# Side-chain swaps in a minibinder against a PaaR repeat-containing protein

The target is a PaaR repeat-containing protein, or possibly one domain of it. Its site consists mainly of strands and loops, with a short helical patch, and faces the first and third helices of an 84-residue minibinder.

Target sequence: MGNPALVAGDKINGTCPGHQVPSGSGTAPAGPLPFSAPISQGTIATVLIGGKPAAVVGSSGFNTPPHAGIVDPPFASPTSQVGRITIGSPTVLIGGQMAATTRSQAAMCATPAPACGPGVPTVLVG

Starting binder: SWEKEFEKLMKEFEEIQKRLFLKYRKKGLSEKELEKEMEKLMKKFEKRMEKHGFPEREKEFFMKMLEELKEYIKEAMEEKKKEQ

This is the structural model for those sequences.
């Protein structure tokens, strides 16, 4: 069984549930905030899939647009709002790391992210 | 700081994932061996996170990732048995 391979530009998407905003002298929950990080770092530039560098475990991107107004460390800094592929293909290595697919597990601001995609539908990885 | 240790644990998780998948593919793992290996890893990660003062959310994140990795390897093991 195969799933589309992920490449640079594919997105790690979800809704972050646990951020904090200022409230009085302390903080309060922000409520769910949308997260979308195009993969831009840690791809394998020497392996192109659909003309773009392949993504692997450890590939990452920054939430775009960043969550505004949150204060919970480290995520108050926009560059700390990272999407990252965490669990990849059990069968395929690219550049010495497990390949990323639309079924791969990912994180968004240290919370599990439910979706990665769209991937390259003509290239399926197990 | 716990933030620096977080990055170290992420890197360790990535390498452990590769080692376990390669081990199961080349030699096979029994379900009991996998359970023991994962139990040791979970205790190791939990101890390091407690030692370095990780917030509860980040501790839960790593423990969930380790459980999910275990489940993925189990699924791969079951799929391989069906092919044989």
């Amino acid at each position: 069984m195969g799933n589309p391979a992920l490449v640079a530009g594919d997105k790690i998407n979800g809704t972050c549930p646990g951020h904090q905003v200022p409230s009085g002298s302390g903080t309060a929950p922000a409520g769910p905030l949308p997260f979308s990080a195009p993969i831009s770092q840690g791809t394998i530039a020497t392996v192109l899939i659909g003309g773009k560098p392949a993504a692997v475990v450890g590939s990452s991107g920054f939430n775009t647009p960043p969550h505004a107004g949150i204060v919970d460390p480290p995520f108050a800094s926009p560059t700390s709002q990272v999407g990252r592929i965490t669990i990849g293909s059990p069968t395929v290595l690219i550049g010495g790391q497990m390949a990323a697919t639309t079924r791969s597990q990912a994180a968004m601001c240290a919370t599990p992210a439910p979706a990665c995609g769209p991937g390259v539908p003509t290239v399926l990885v197990g | 700081s716990w933030e620096k240790e977080f990055e170290k644990l992420m890197k360790e998780f990535e390498e452990i994932q590769k080692r376990l998948f390669l081990k199961y593919r080349k030699k096979g793992l029994s379900e009991k061996e996998l359970e023991k290996e994962m139990e040791k890893l979970m205790k190791k990660f939990e101890k390091r996170m407690e030692k370095h003062g990780f917030p509860e959310r980040e501790k839960e994140f790593f423990m969930k990732m380790l459980e999910e990795l275990k489940e993925y390897i189990k699924e791969a093991m079951e799929e391989k048995k069906k092919e044989q």

Nothing here was tested at the bench: all structures and outcomes are model predictions. Each round is compared with the reference, the best design up to that point. Residues belong to the binder unless identified as the target's.

## Round 1: Gln17→Arg, Arg57→Glu

Gln17→Arg with Arg57→Glu is predicted to diminish binding sharply, and no reliable complex emerges. In the reference, Gln17 hydrogen-bonds to the target backbone at Thr86 and Gly88, while Arg57 forms a salt bridge with target Asp72. Glutamate would set like charges against each other there, though either swap could be responsible. Both are dropped.

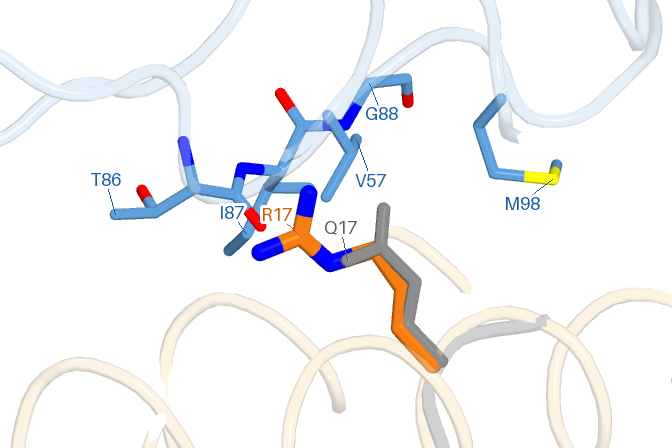
Gln17→Arg laid onto the reference pose near target Thr86, Ile87 and Gly88, with the old side chain gray, the new one orange and target residues blue. Throughout, dashed lines are the polar contacts of just the one model drawn; the text follows the consensus of the predictions, so the two can differ.

## Round 2: Glu60→Lys, Glu68→Ile

With Glu60→Lys and Glu68→Ile, the design is far more likely to bind, by the model. Glu68 only grazes target Ile87 and Gln105, whereas isoleucine rests against both and reaches target Pro112. Neighboring Phe61 and Met65 also gain contacts. A nonpolar side chain plausibly suits this patch better than a carboxylate, but Lys60, despite making no lasting contact, may contribute. This becomes the reference.

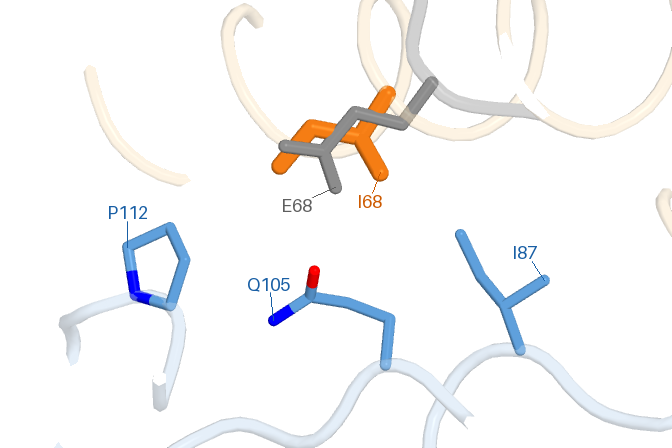
Glu68→Ile beside target Ile87, Gln105 and Pro112.

## Round 3: Glu3→Gln, Glu15→Lys, Tyr72→Pro

The combination of Glu3→Gln, Glu15→Lys and Tyr72→Pro underperforms badly in silico. Tyr72 covers target Ile87 and hydrogen-bonds to the backbone of target Arg103; proline trades both for contact with target Pro90, and Ile68 slips off target Pro112. Positions 3 and 15 scarcely engage the target, so helix-disrupting proline is the likeliest cause. None is kept.

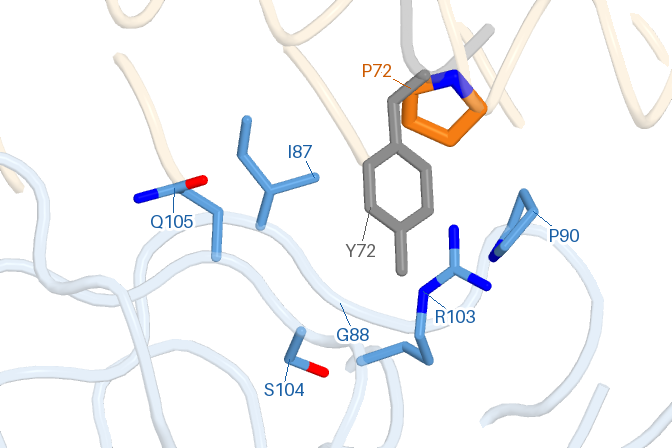
Tyr72→Pro near target Ile87, Pro90 and Arg103.

## Round 4: Gln17→Glu, Glu58→Tyr

Together, Gln17→Glu and Glu58→Tyr are expected to reduce affinity. Glu17 loses target Val57 and Met98 and the backbone bond to target Thr86, perhaps because a carboxylate cannot donate hydrogen bonds as an amide does. Tyr58 reaches target Phe75 and bonds to the backbone of target Pro73, while Arg57 shifts its own bond from there to target Cys109. The reference stands.

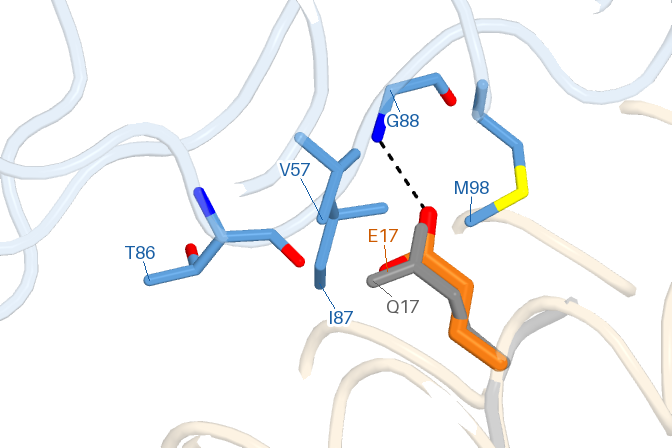
Gln17→Glu among target Val57, Thr86, Ile87, Gly88 and Met98.

## Round 5: Phe13→Tyr, Leu69→Ile, Tyr72→Val

Phe13→Tyr, Leu69→Ile and Tyr72→Val leave the design much less likely to bind, by the model, with no trustworthy pose. All three original residues touch target Ile87. An added hydroxyl and two β-branched side chains, which helices tolerate less well, may spoil this hydrophobic cluster. The swaps are discarded.

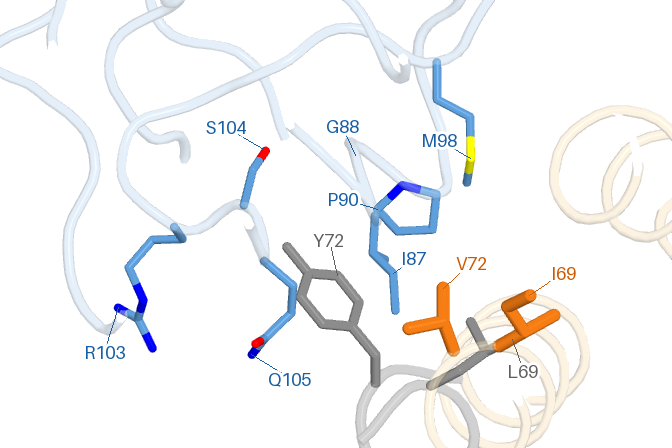
Tyr72→Val and Leu69→Ile near target Ile87, Pro90 and Arg103.

## Round 6: Phe13→Ile

On its own, Phe13→Ile is predicted to diminish binding greatly. The ring lies against target Thr86 and Ile87, whereas isoleucine merely brushes the threonine. Farther away, Arg57 loses its bond to target Pro73. Hydrophobicity alone seems insufficient here, with the ring's reach and shape also needed. Phe13 stays.

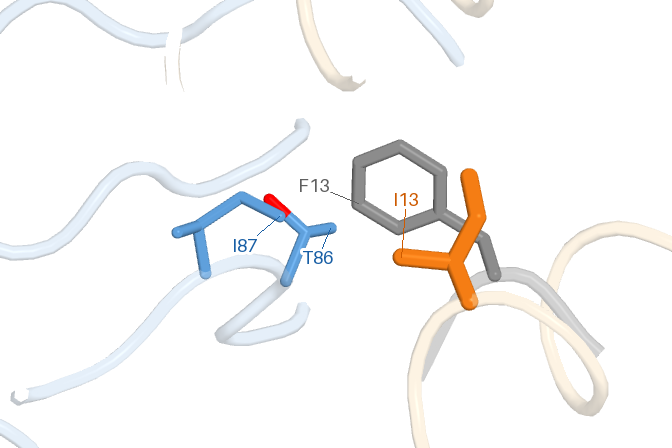
Phe13→Ile facing target Thr86 and Ile87.

## Round 7: Met10→Phe, Glu14→Tyr, Arg25→Gln

The set Met10→Phe, Glu14→Tyr and Arg25→Gln outperforms the reference in silico. Phe10 settles onto target Arg84 and Thr86, which methionine hardly reaches. Tyr14 gives up a salt bridge to target Arg84 but extends its contact from target Val57 to Gly58 and Thr86. Gln25 gains a backbone hydrogen bond at target Pro90. Broad rings may cover this strand surface better than flexible chains do. All three carry forward.

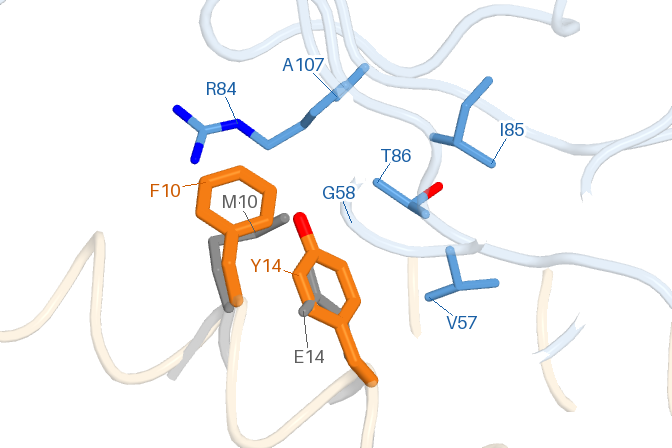
Glu14→Tyr and Met10→Phe over target Val57, Gly58, Arg84 and Thr86.

## Round 8: Phe21→Leu, Leu22→Glu, Met42→Arg

Introducing Phe21→Leu, Leu22→Glu and Met42→Arg is expected to reduce affinity severely. Phe21 spans target Ile87, Ser89, Pro90 and Met98, but the smaller leucine retains only the proline. Positions 22 and 42 have no stable target contact, although charges there could disturb the binder's fold. The reference is unchanged.

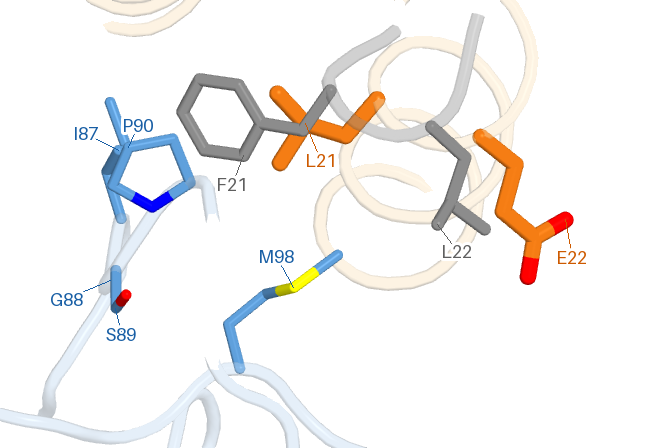
Phe21→Leu and Leu22→Glu near target Ile87, Ser89, Pro90 and Met98.

## Round 9: Gln17→Asp, Phe61→Leu, Glu75→Asp

A variant with Gln17→Asp, Phe61→Leu and Glu75→Asp underperforms heavily in silico and cannot be placed reliably. In the reference, Gln17 bonds to the target backbone, Phe61 covers target Ala107, Ala110, Thr111 and Pro112, and Glu75 pairs with target Arg103. Each replacement is smaller and may fall short of those partners. None is retained.

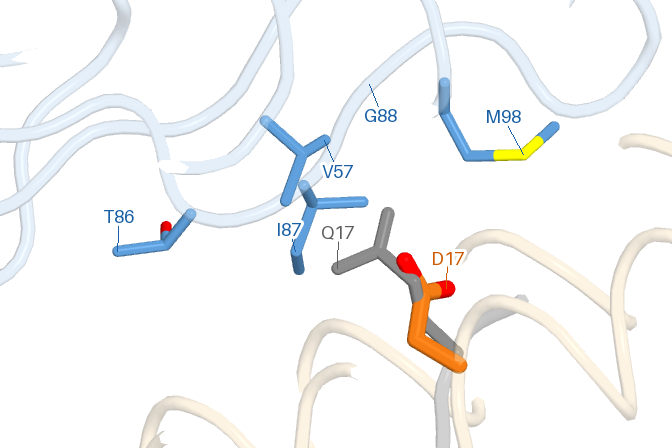
Gln17→Asp laid onto the reference pose near target Val57, Thr86, Ile87 and Gly88.

## Round 10: Lys64→Glu, Ile73→Met

Lys64→Glu and Ile73→Met leave predicted binding essentially unchanged. Glu64 sits more closely against target Pro112 than lysine does, and position 73 stays off the interface. The tolerated charge reversal suggests that position 64 is peripheral. The reference stays.

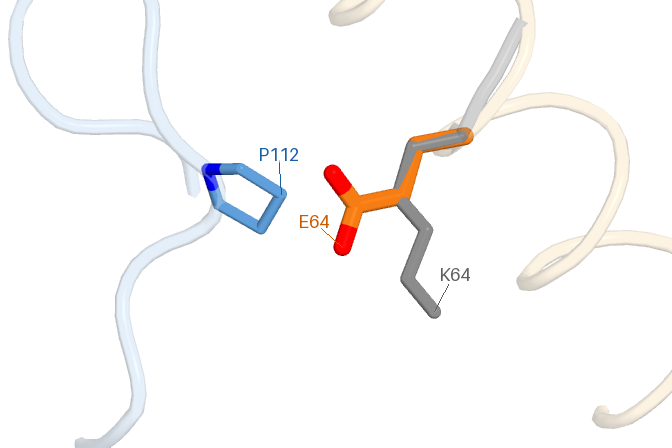
Lys64→Glu beside target Pro112.

## Round 11: Phe6→Val, Phe13→Met, Glu75→Asp

The model rates a design with Phe6→Val, Phe13→Met and Glu75→Asp far less likely to bind. Position 6 exchanges target Phe75 for Pro78, Met13 keeps target Thr86 but misses Ile87, and Asp75 loses the salt bridge to target Arg103. The loss at position 13 echoes round 6, though all three may matter. They are set aside.

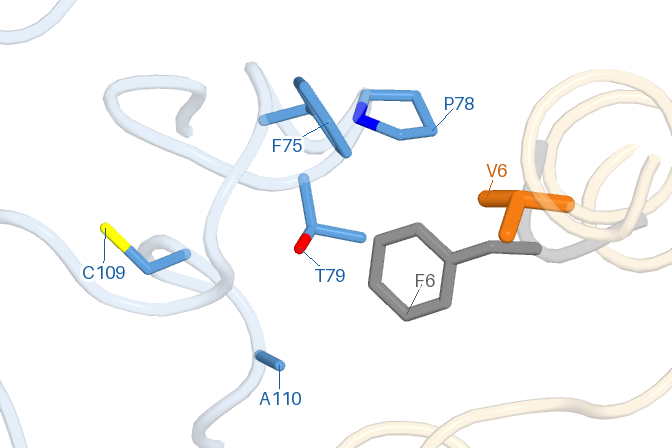
Phe6→Val near target Phe75, Pro78 and Ala110.

## Round 12: Lys8→Arg, Leu41→Ile, Tyr72→Lys

Lys8→Arg, Leu41→Ile and Tyr72→Lys are jointly predicted to boost binding. Lysine, with its long aliphatic stem and terminal amine, preserves tyrosine's contact with target Ile87 and backbone bond to target Arg103, though it loses target Gln105. Positions 8 and 41 remain off the interface, and Gln17 loses its backbone bonds and its contact with target Ile87. The contacts do not explain the gain. This is the new reference.

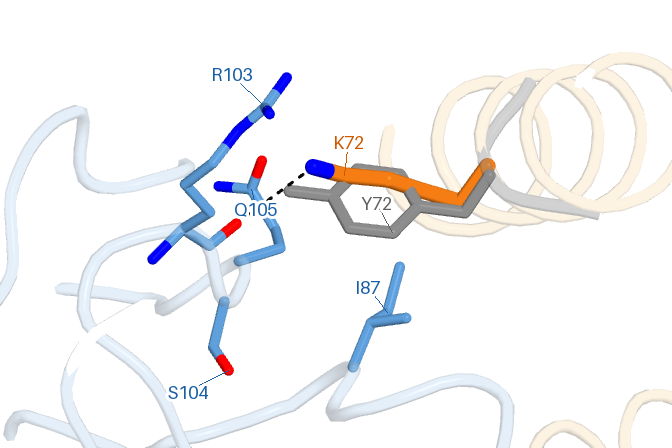
Tyr72→Lys beside target Ile87, Arg103 and Gln105.

## Round 13: Tyr14→Glu, His52→Asn

Pairing Tyr14→Glu with His52→Asn is expected to reduce affinity. Glutamate keeps target Val57 but uncovers Gly58 and Thr86, without restoring the earlier salt bridge. Gln17 recovers its backbone bonds, to no net benefit. As position 52 has no stable target contact, the result supports a ring at 14, and Tyr14 and His52 remain.

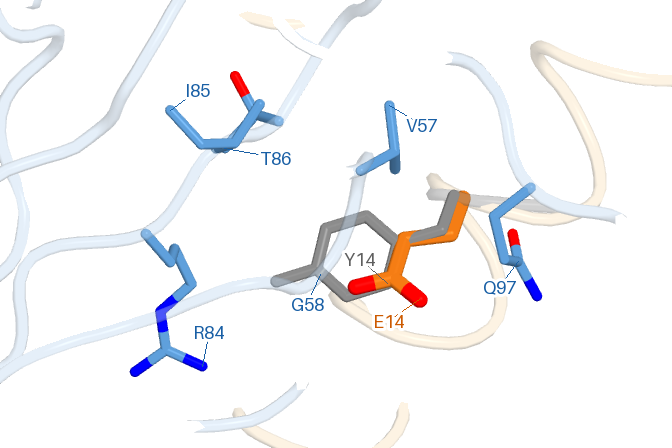
Tyr14→Glu over target Val57, Gly58, Arg84 and Thr86.

## Round 14: Phe13→Tyr, Glu15→Arg, Phe61→His

With Phe13→Tyr, Glu15→Arg and Phe61→His, predicted binding is greatly diminished and no dependable pose appears. Two phenylalanines that lie against the target become more polar, which may make them costlier to bury. The glutamate that hydrogen-bonds to target Gln97 is also replaced. All three are dropped.

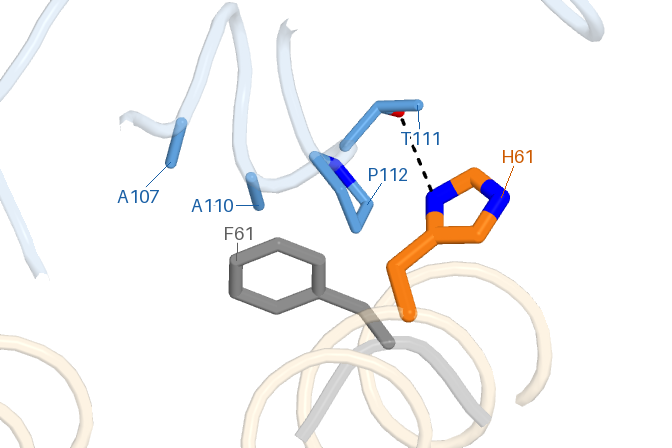
Phe61→His near target Ala107, Ala110, Thr111 and Pro112.

## Round 15: Tyr24→Leu

The single swap Tyr24→Leu is expected to enhance affinity. Neither side chain makes lasting contact with the target, but nearby Phe21 gains contact with target Ser89. The effect is presumably indirect, perhaps through helix stability or the seating of Phe21. Leu24 joins the reference.

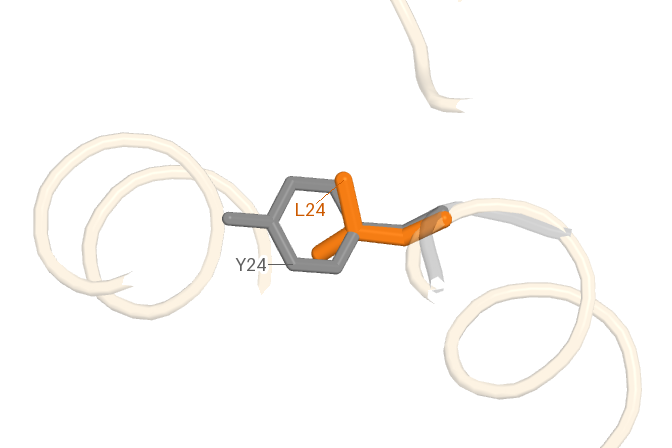
Tyr24→Leu, with no target residue near enough to be drawn.

## Round 16: Lys18→Met, Phe21→Trp, Phe61→Thr

Lys18→Met, Phe21→Trp and Phe61→Thr underperform by a wide margin in silico, yielding no credible complex. Methionine lacks the amine that bonds to the backbone of target Gly96. Tryptophan may crowd the surface around target Pro90, and threonine is probably too small to span target Ala107 to Pro112. These effects cannot be separated, and no swap is kept.

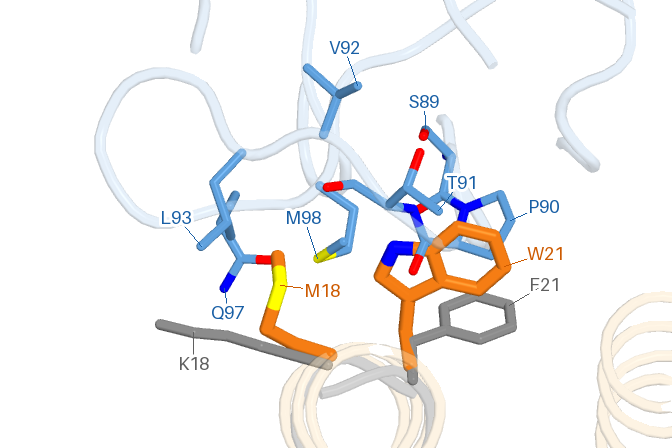
Phe21→Trp and Lys18→Met laid onto the reference pose near target Pro90, Leu93 and Met98.

## Round 17: Glu3→Gln, Leu22→Tyr

By the model, Glu3→Gln with Leu22→Tyr makes binding less likely. Glancing contacts disappear, between Glu3 and target Pro73 and Pro74, and between Leu22 and target Leu93. Phe6 also leaves target Phe75 and Phe21 leaves target Ser89, while Gln17 regains its backbone bonds. A small shift of the first helix could account for this. The reference holds.

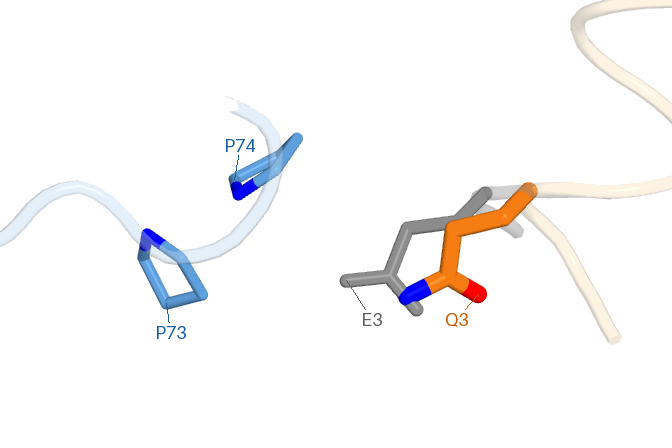
Glu3→Gln near target Pro73 and Pro74.

## Round 18: Arg57→Glu

Arg57→Glu alone is predicted to diminish binding drastically. Arginine pairs with target Asp72, bonds to the target backbone at Gly18 and Pro73, and lies against target Phe75 and Ala110. Glutamate keeps none of this, probably being repelled by the aspartate and unable to donate to backbone carbonyls. This swap could by itself account for much of the loss in round 1, and Arg57 stays.

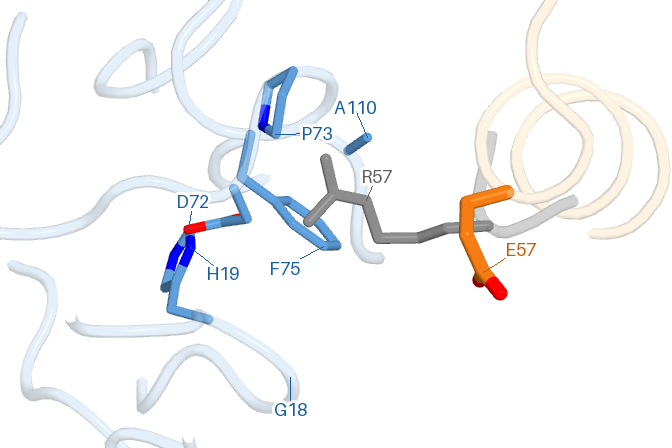
Arg57→Glu near target Gly18, Asp72, Pro73 and Phe75.

## The best design

The best design comes from round 15 and carries Lys8→Arg, Met10→Phe, Glu14→Tyr, Tyr24→Leu, Arg25→Gln, Leu41→Ile, Glu60→Lys, Glu68→Ile and Tyr72→Lys. It far outperforms the starting binder in silico, with a confidently modelled interface.

Final binder: SWEKEFERLFKEFYEIQKRLFLKLQKKGLSEKELEKEMEKIMKKFEKRMEKHGFPEREKKFFMKMLEILKEKIKEAMEEKKKEQ

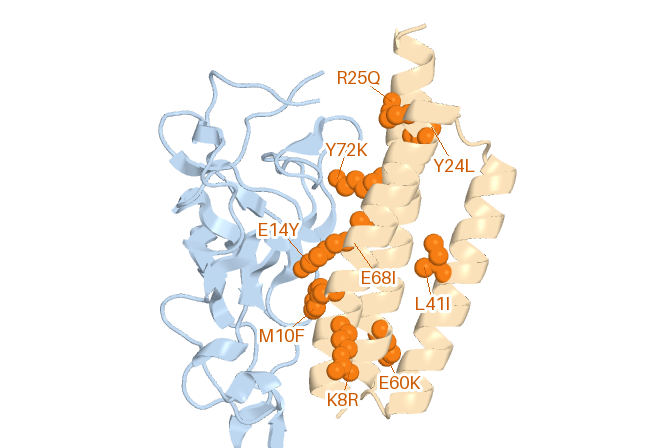
The final complex, with the target pale blue, the binder pale orange and side chains that differ from the start as orange spheres.

## What this target wants from a binder

The predictions favor a largely aromatic and nonpolar face secured by polar anchors. Single swaps give the clearest evidence: phenylalanine at 13 against target Thr86 and Ile87, arginine at 57 beside target Asp72, and leucine over tyrosine at 24, away from the interface.

Combined swaps support rings at 10 and 14 around target Thr86, phenylalanine at 21 by target Pro90 and Met98, and phenylalanine at 61 across target Ala107 to Pro112. They also support isoleucine at 68 against target Gln105 and Pro112, and a long hydrogen-bond donor at 72 reaching the backbone of target Arg103. Glutamine remains the best-supported choice at 17, although its backbone bonds appear dispensable.

The predictions disfavor an acid at 57 and, less certainly, at 17, as well as proline within the third helix. They also argue against shrinking the phenylalanines at 13, 21 and 61 or making those at 13 and 61 more polar.